# Designing a minibinder against ribonuclease VapC

The target is ribonuclease VapC from Glycomyces.

Target sequence: MIVLDTNVISEISNPNGNERVYTWFGYLSKRKTAVTAVTVGEAWEGIVRLDEGARRKRLTDDFEGMLQEFFSGRVLPYDHAAAQHYAIISVKRSAAGLPIDKPDAQIAAICAARGFTLATRNIKDFIGTGIELINPWE

Starting binder sequence: QLLAESENYLSEAQVEAMMKPLDKYLAIRRDKGLSKKEREEAVKEARKEVRKVMKKIDKEEAEEEAQ

Predicted structure:
Amino acid sequence: MIVLDTNVISEISNPNGNERVYTWFGYLSKRKTAVTAVTVGEAWEGIVRLDEGARRKRLTDDFEGMLQEFFSGRVLPYDHAAAQHYAIISVKRSAAGLPIDKPDAQIAAICAARGFTLATRNIKDFIGTGIELINPWE
Amino acid sequence: QLLAESENYLSEAQVEAMMKPLDKYLAIRRDKGLSKKEREEAVKEARKEVRKVMKKIDKEEAEEEAQ
Repeated sequence: MIVLDTNVISEISNPNGNERVYTWFGYLSKRKTAVTAVTVGEAWEGIVRLDEGARRKRLTDDFEGMLQEFFSGRVLPYDHAAAQHYAIISVKRSAAGLPIDKPDAQIAAICAARGFTLATRNIKDFIGTGIELINPWE
Repeated sequence: QLLAESENYLSEAQVEAMMKPLDKYLAIRRDKGLSKKEREEAVKEARKEVRKVMKKIDKEEAEEEAQ
């Protein structure tokens, strides 16, 4: 299972996005691809901050369509197992002098609890979290 | 690393099927003869074809797992 972070989701959604990332995405098995509820929450927060109007409605419809069409049943929860992994990751990174911000630690914890790979542009933000990482830009 | 996770990627037969719409997408992205508006519309259409092939592959994988 490959989990797509916020930066990857944004890139593949953009018609003018990086073509290498989009073609990499095209060769993934859809049934082996997931997104976290943390990432979904970040995406919805961005939409909700927009003024009501045609643009906000269009982005809402597009994002709902992507979740249902591509990620149906594969929006991964921040559950109890993930929370236990979060605590370990957060303490370990802080002790190493490399604190990880809460949303990234939660994404890493969801991946760690399930043994899933994270696709991200920012490999360095997740080093030492104990999860497998892919950078689709490289 | 990617080879250790090959189960997350399409099979050889599925790659061959996906290669056609992706090659068309790339050709459109790189076509200097298109205006900005023409390219944007053609890219959107090419991405619809990519999604159509994704759905077909997803359906085929679901039917094979049900055997």

Every structure and outcome described here is a computed prediction, not a laboratory measurement.

## Step 1

Problem: The starting binder is the first reference. What happens if its glutamate 61, in helix 2, changes to tyrosine?

Solution: Predicted affinity is much lower, and the change is dropped. Glu61 hydrogen-bonds to target Ser29 and lies against target Arg31, a natural neighbour for an acid. A bulky, uncharged ring may suit this polar spot poorly, but the variant cannot be placed reliably on the target, so its contacts are unknown.

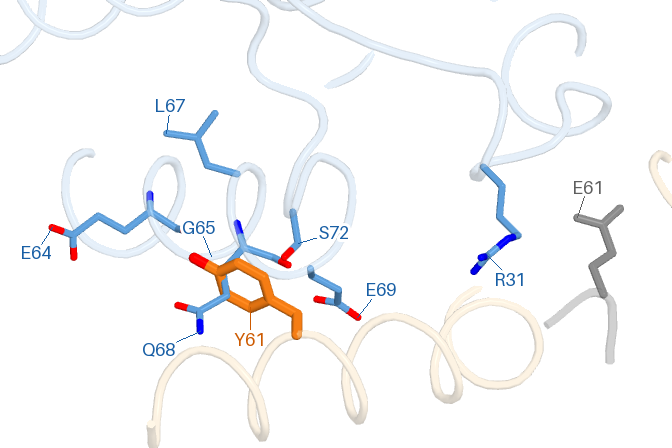
Glutamate 61 (old side chain, gray) to tyrosine (new, orange), overlaid on the reference pose, with target residues in blue, including Arg31, Gln68 and Glu69. Here and below, any dashes link polar atoms that lie close in one sampled model; some don't hold up in repeat predictions, and the text doesn't count them.

## Step 2

Problem: How does the binder respond to changing leucine 3 to isoleucine in its opening loop and lysine 55 to arginine in helix 2?

Solution: The pair is predicted to be beneficial, and this variant becomes the reference. Position 3 makes no lasting contact with either side chain. Arg55 keeps the salt bridge that Lys55 makes with target Glu69, though not the packing against it. Arginine's broad charged group may pair better with the acid, but neither change can be credited separately.

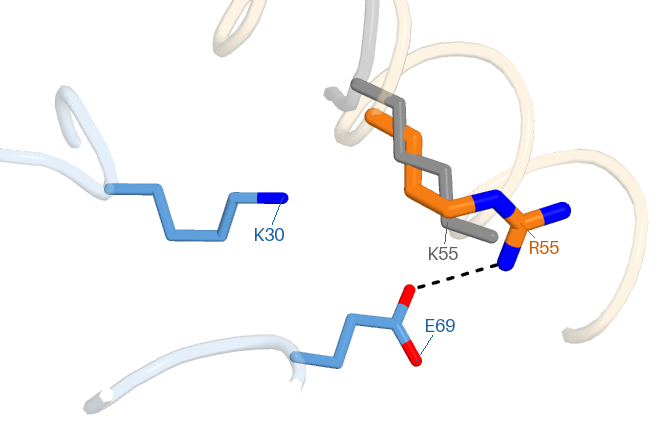
Lysine 55 to arginine, with target Lys30 and Glu69.

## Step 3

Problem: What follows from changing tyrosine 9 to phenylalanine in the binder's loop and arginine 47 to phenylalanine in helix 2?

Solution: This is expected to be a far weaker binder, so the reference stays. Tyr9 hydrogen-bonds to target Trp24 and rests on Leu28. Arg47 hydrogen-bonds to the backbone of target Ile12 and lies against Pro15 and Tyr22. A phenylalanine side chain can supply neither bond. The variant has no dependable modelled position, and either change could be responsible.

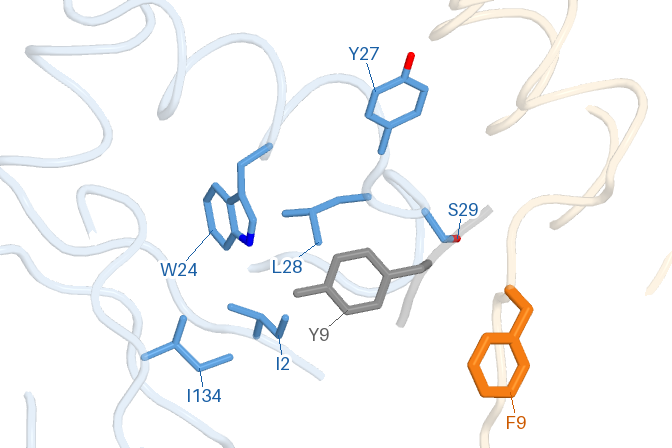
Tyrosine 9 to phenylalanine, overlaid on the reference pose, with target residues including Ile2, Trp24 and Leu28.

## Step 4

Problem: Suppose the binder changes arginine 29 to lysine in helix 1 and arginine 55 to tyrosine in helix 2. How does it fare?

Solution: The pair is expected to hurt badly and is discarded. In the reference, Arg29 touches target Asn16 and Glu19 and hydrogen-bonds to the Gly17 backbone. In the variant the binder shifts, leaving Lys29 without a steady partner. Tyr55, which has no charge to pair with target Glu69, only grazes target Leu98. Binder Leu10, Arg47 and Asp58 also lose some packing, so the disturbance reaches well beyond the two changed sites.

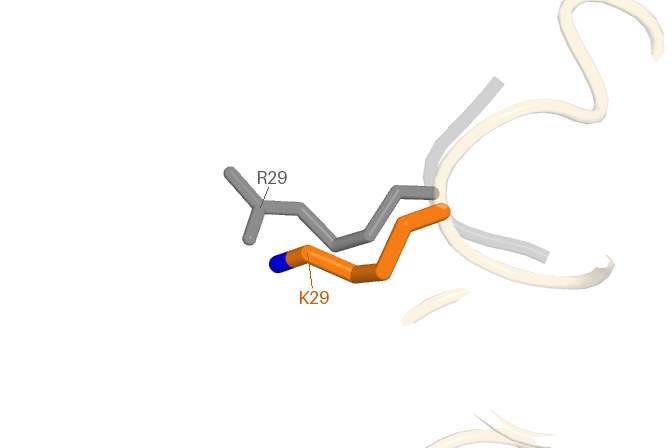
Arginine 29 to lysine, with the old binder overlaid on the new pose and no target residue near enough to draw.

## Step 5

Problem: What is the effect of changing alanine 4 to proline in the binder's opening loop?

Solution: The change is predicted to be strongly deleterious and is not kept. Neither residue has a steady contact with the target. Elsewhere, binder Met19 gains packing against target Tyr27, and binder Glu40 gains a hydrogen bond to target Asn16. These contacts do not explain the result.

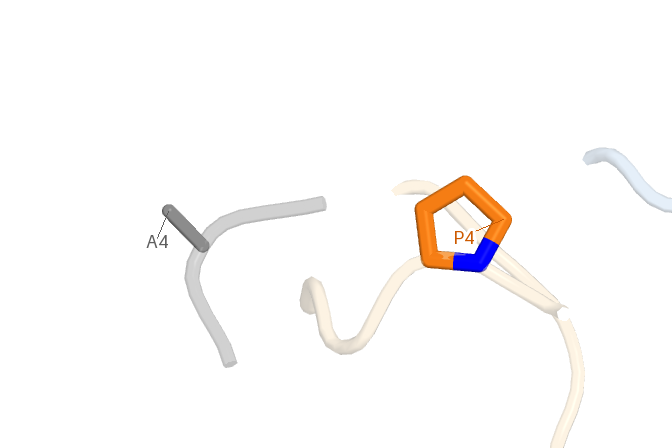
Alanine 4 to proline, with the old binder overlaid on the new pose and no target residue close enough to show.

## Step 6

Problem: What comes of changing the binder's arginine 29 to asparagine and arginine 47 to glutamate, one in each helix?

Solution: Predicted affinity is far lower, and the reference stands. Both arginines donate hydrogen bonds to one stretch of target backbone, at Gly17 and Ile12 respectively. Asparagine has a shorter reach, and glutamate cannot donate to a backbone carbonyl. The pair may therefore release this stretch, although no reliable model of the complex emerges to show it.

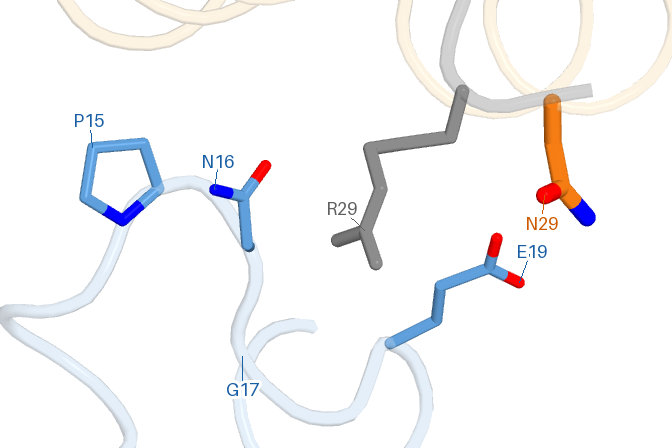
Arginine 29 to asparagine, overlaid on the reference pose, with target Pro15, Asn16, Gly17 and Glu19.

## Step 7

Problem: How does changing leucine 26 to glutamine, in helix 1, affect the binder?

Solution: It is expected to hurt a great deal, so leucine stays. Leu26 sits against target Glu19 and Thr23, whereas Gln26 trades that packing for a hydrogen bond to Thr23. Binder Tyr9 gains contact with target Tyr27, but binder Met18 loses it, and Arg29 parts from target Asn16. A new hydrogen bond, which must compete with water, apparently does not repay the loss of a nonpolar fit.

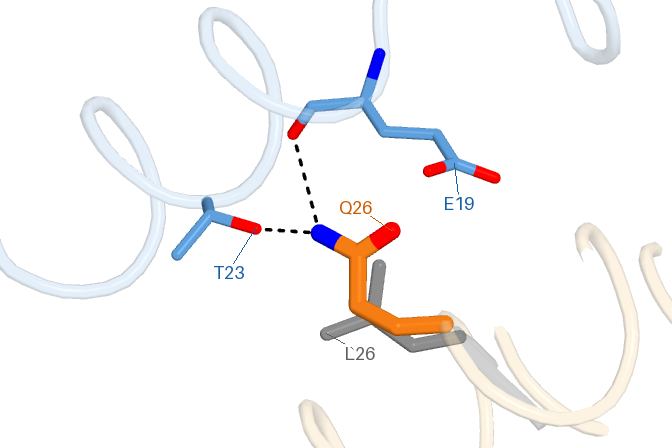
Leucine 26 to glutamine, with target Glu19 and Thr23.

## Step 8

Problem: What does arginine 29 to lysine do as the binder's only change?

Solution: It is predicted to be neutral, and the reference keeps arginine. Lys29 preserves the hydrogen bond to the target's Gly17 backbone and the contact with Glu19, and it gives up Asn16 while bonding to the Pro15 backbone. Another long, positive donor seems able to do the same job. This points to Tyr55, alone or in combination, as the likely trouble in step 4.

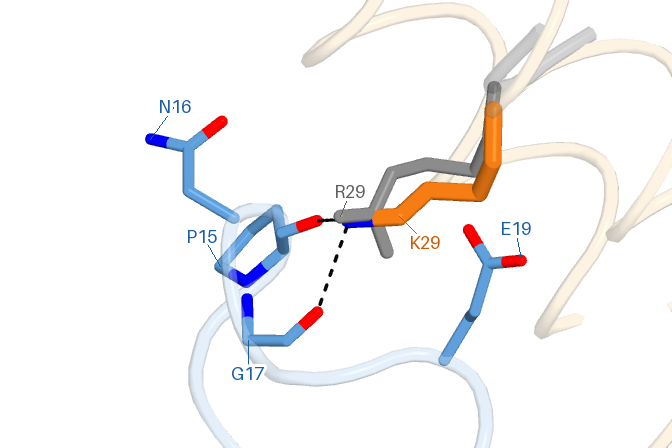
Arginine 29 to lysine, with target Pro15, Asn16, Gly17 and Glu19.

## Step 9

Problem: In the binder's helix 1, what results from changing methionine 19 to glutamate?

Solution: Predicted affinity is higher, and the variant becomes the reference. Met19 only brushes target Tyr27, while the binder's new Glu19 settles against it. Further along the helix, Tyr25 gains contacts with target Thr23 and the target's own Glu19. A better seated helix may explain the gain, even though binder Glu5 now lies near the like charge of target Glu132.

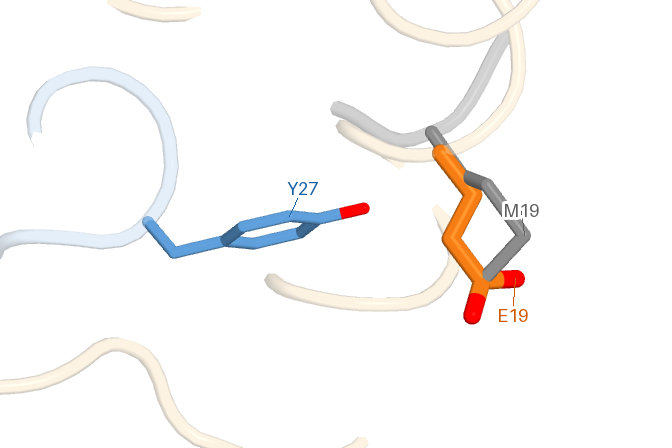
Methionine 19 to glutamate, with target Tyr27.

## Step 10

Problem: One turn earlier in that helix, what happens on changing valine 15 to alanine?

Solution: Predicted affinity is about the same, and valine is retained. Ala15 still reaches target Tyr27, as Val15 does, although binder Tyr25 and Leu26 lose touch with target Thr23. A small side chain appears to be enough at position 15.

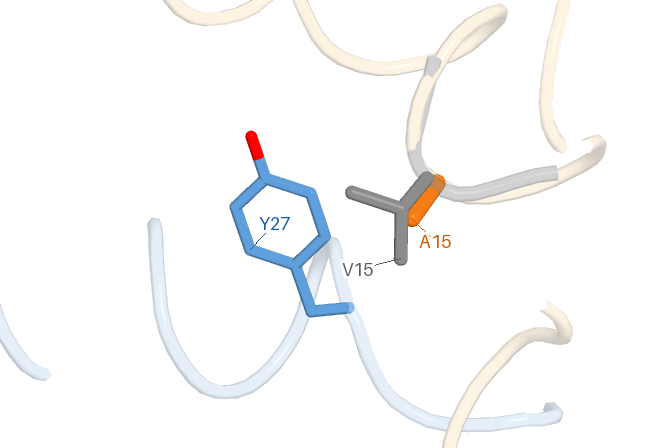
Valine 15 to alanine, with target Tyr27.

## Step 11

Problem: What if the binder combines alanine 4 to proline with valine 15 to alanine?

Solution: The combination is predicted to be neutral and is not adopted. Position 4 still has no steady partner, and Ala15 still meets target Tyr27. Binder Asn8 and Tyr25 lose contacts with target Lys32 and Thr23 respectively, while Glu5 no longer sits near target Glu132. Proline's large penalty in step 5 does not recur, which suggests that it depends on the rest of the sequence.

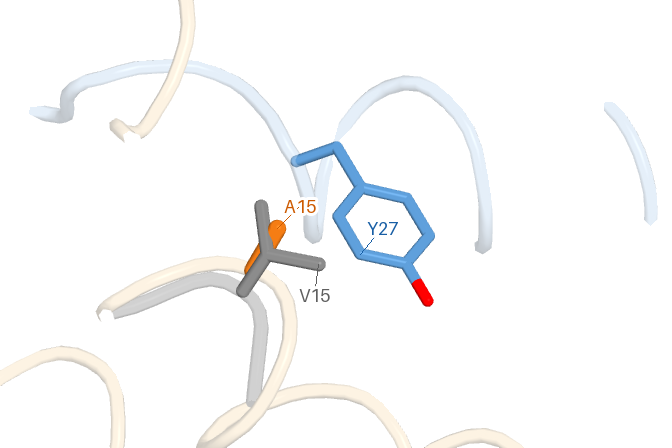
Valine 15 to alanine, shown beside target Tyr27.

## Step 12

Problem: How does the binder fare on changing arginine 47 to tryptophan in helix 2?

Solution: It is expected to be a much weaker binder, and arginine stays. In the current reference, Arg47 hydrogen-bonds to the backbone of target Ile12 and Ser13 and lies against Pro15 and Tyr22. Trp47 touches target Tyr22 and Phe25 but makes neither bond. Binder Arg51 gains a salt bridge to target Glu69, yet Leu22 and Tyr25 in helix 1 lose some packing. Aromatic contact seems a poor substitute for a hold on the backbone.

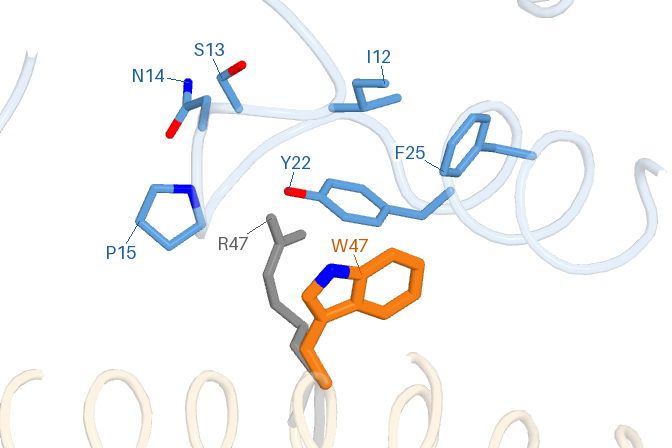
Arginine 47 to tryptophan, with target residues including Ile12, Ser13, Tyr22 and Phe25.

## Step 13

Problem: What does a charge reversal in the binder's loop, glutamate 5 to lysine, do?

Solution: It is expected neither to help nor to hurt, so the reference is unchanged. Glu5 hydrogen-bonds to target Thr117 but lies near the negative Glu132. Lys5 has no lasting contact and forms no salt bridge. Losing a bond and relieving a repulsion may cancel out, or this position may simply contribute little.

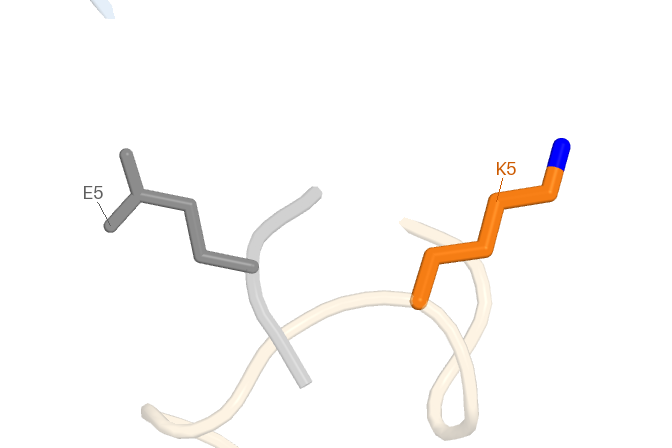
Glutamate 5 to lysine, with the old binder overlaid on the new pose and no target residue within drawing range.

## Step 14

Problem: What is the outcome of changing the binder's arginine 47 to phenylalanine by itself?

Solution: The change is predicted to be severely deleterious and is rejected. No trustworthy placement on the target is found. Phenylalanine cannot reproduce arginine's bonds to the backbone of target Ile12 and Ser13, which fits the tryptophan result. This change alone could account for step 3, leaving the effect of tyrosine 9 to phenylalanine unresolved.

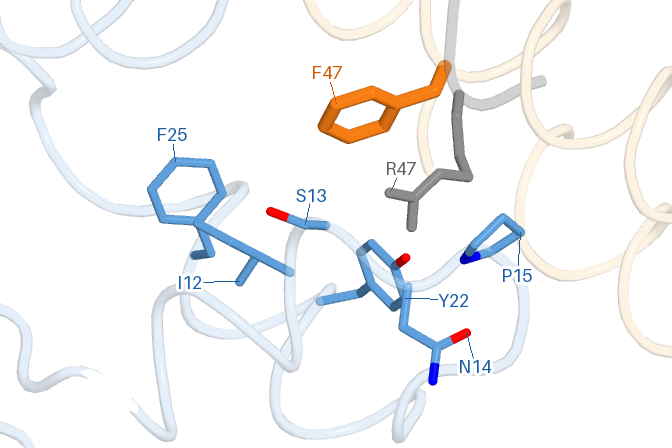
Arginine 47 to phenylalanine, with target residues including Ile12, Ser13, Pro15 and Tyr22.

## Step 15

Problem: What happens when the binder changes glutamate 7 to proline in the loop and alanine 62 to lysine in helix 2?

Solution: Predicted affinity is lower, and neither change is carried forward. Position 7 only skims target Lys32, before and after. Ala62 hardly reaches target Arg31, whereas Lys62 presses against it and brings two positive charges together. Repulsion is a plausible cause, though proline's restriction of the loop cannot be excluded.

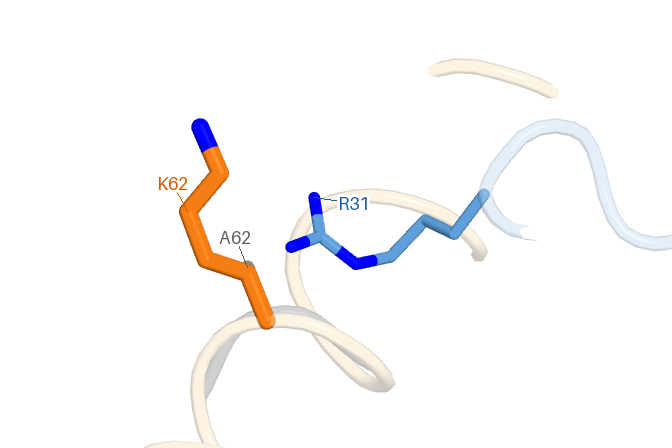
Alanine 62 to lysine, with target Arg31.

## Step 16

Problem: How does arginine 29 to leucine, in the binder's helix 1, compare with the reference?

Solution: The change is expected to hurt and is set aside. Leu29 leans on target Glu19, but arginine's contact with target Asn16 and its hydrogen bond to the Gly17 backbone are gone. Binder Arg30 also loses its salt bridge to target Glu19. Since lysine is tolerated, position 29 seems to prefer a long, positive hydrogen-bond donor to packing alone.

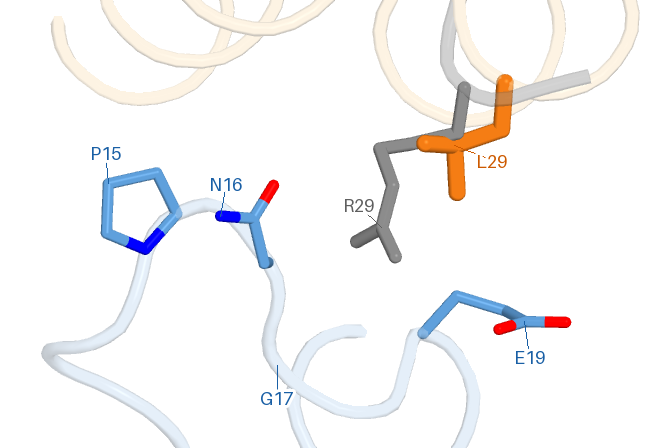
Arginine 29 to leucine, with target Pro15, Asn16, Gly17 and Glu19.

## Step 17

Problem: What results from changing asparagine 8 to aspartate in the binder's loop, together with valine 15 to alanine in helix 1?

Solution: This is expected to be about as strong a binder as the reference, which remains in place. Like Asn8, Asp8 touches target Met1, Ile2 and Lys32 and hydrogen-bonds to the backbones of Met1 and Ser29. Ala15 keeps its contact with target Tyr27, and packing against target Thr23 is lost as in step 10. Aspartate probably fits because its shape resembles asparagine's and the Ser29 bond uses only backbone atoms.

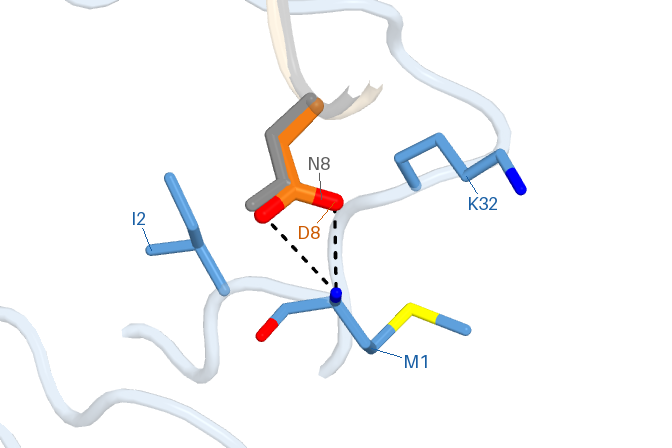
Asparagine 8 to aspartate, with target Met1, Ile2 and Lys32.

## Step 18

Problem: What is the effect of changing methionine 18 to glutamine in the binder's helix 1?

Solution: Predicted affinity is much lower, so methionine stays. Met18 lies against target Tyr27. Gln18 keeps that contact and adds a hydrogen bond to the backbone of target Gly26, while binder Tyr25 and Leu26 part from target Thr23. The same Thr23 losses occur in neutral variants, so a likelier cause is the cost of putting a polar amide where methionine covers an aromatic ring.

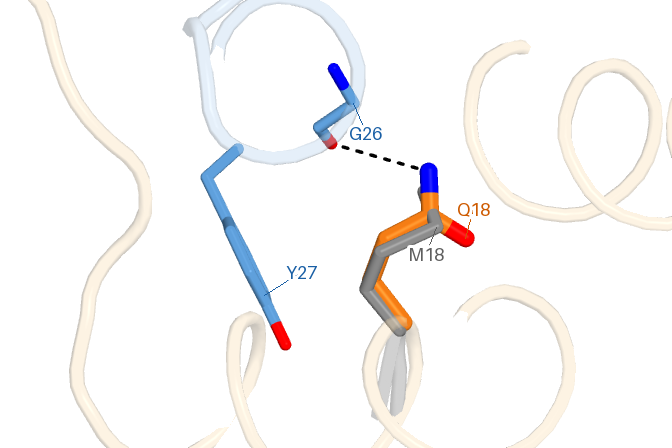
Methionine 18 to glutamine, with target Gly26 and Tyr27.

## What the predictions favor

The best design is the reference from step 9. It carries leucine 3 to isoleucine, methionine 19 to glutamate and lysine 55 to arginine. Its predicted affinity is higher than the starting binder's, and its interface is modelled with confidence.

Final binder sequence: QLIAESENYLSEAQVEAMEKPLDKYLAIRRDKGLSKKEREEAVKEARKEVRKVMRKIDKEEAEEEAQ

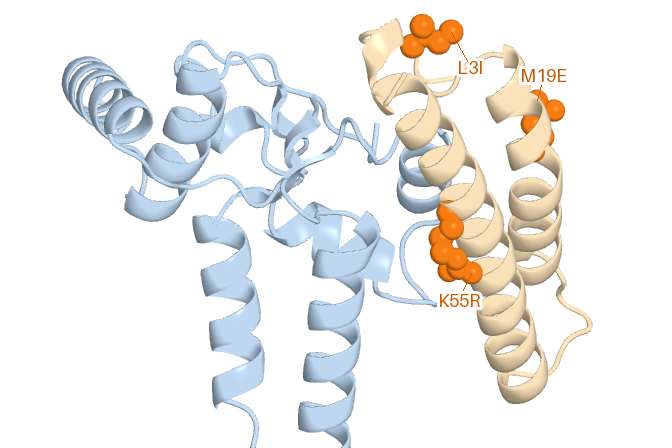
The whole final complex, with the target in pale blue, the binder in pale orange and the side chains that differ from the start as orange spheres.

At the centre of the interface, the predictions favor a largely nonpolar helix face against target Tyr22, Thr23, Gly26 and Tyr27, supplied by binder Met18, Leu22, Tyr25 and Leu26. Glutamine at 18 or 26 is strongly disfavored despite its added hydrogen bond. Beside this face, position 15 accepts alanine or valine, and position 19 does better with glutamate than with methionine.

Along the target backbone from Ile12 to Gly17, long, positive donors are favored. Binder position 47 calls for arginine over either aromatic ring tried, while position 29 takes arginine or lysine and does worse with leucine.

Further along helix 2, the predictions favor complementary charges: a positive residue at 55 for target Glu69, and the acids Asp58, Glu61 and Glu65 around target Ser29, Lys30 and Arg31. Tyrosine at 61 is best avoided, as probably are tyrosine at 55 and lysine at 62, though each of those appears only in a paired change.

In the opening loop, binder residues 8 to 10 hold the target through packing and hydrogen bonds, several of them to its backbone. Aspartate at 8 and lysine at 5 appear to be tolerated, whereas proline at 4 is a risk whose predicted cost varies with the surrounding sequence.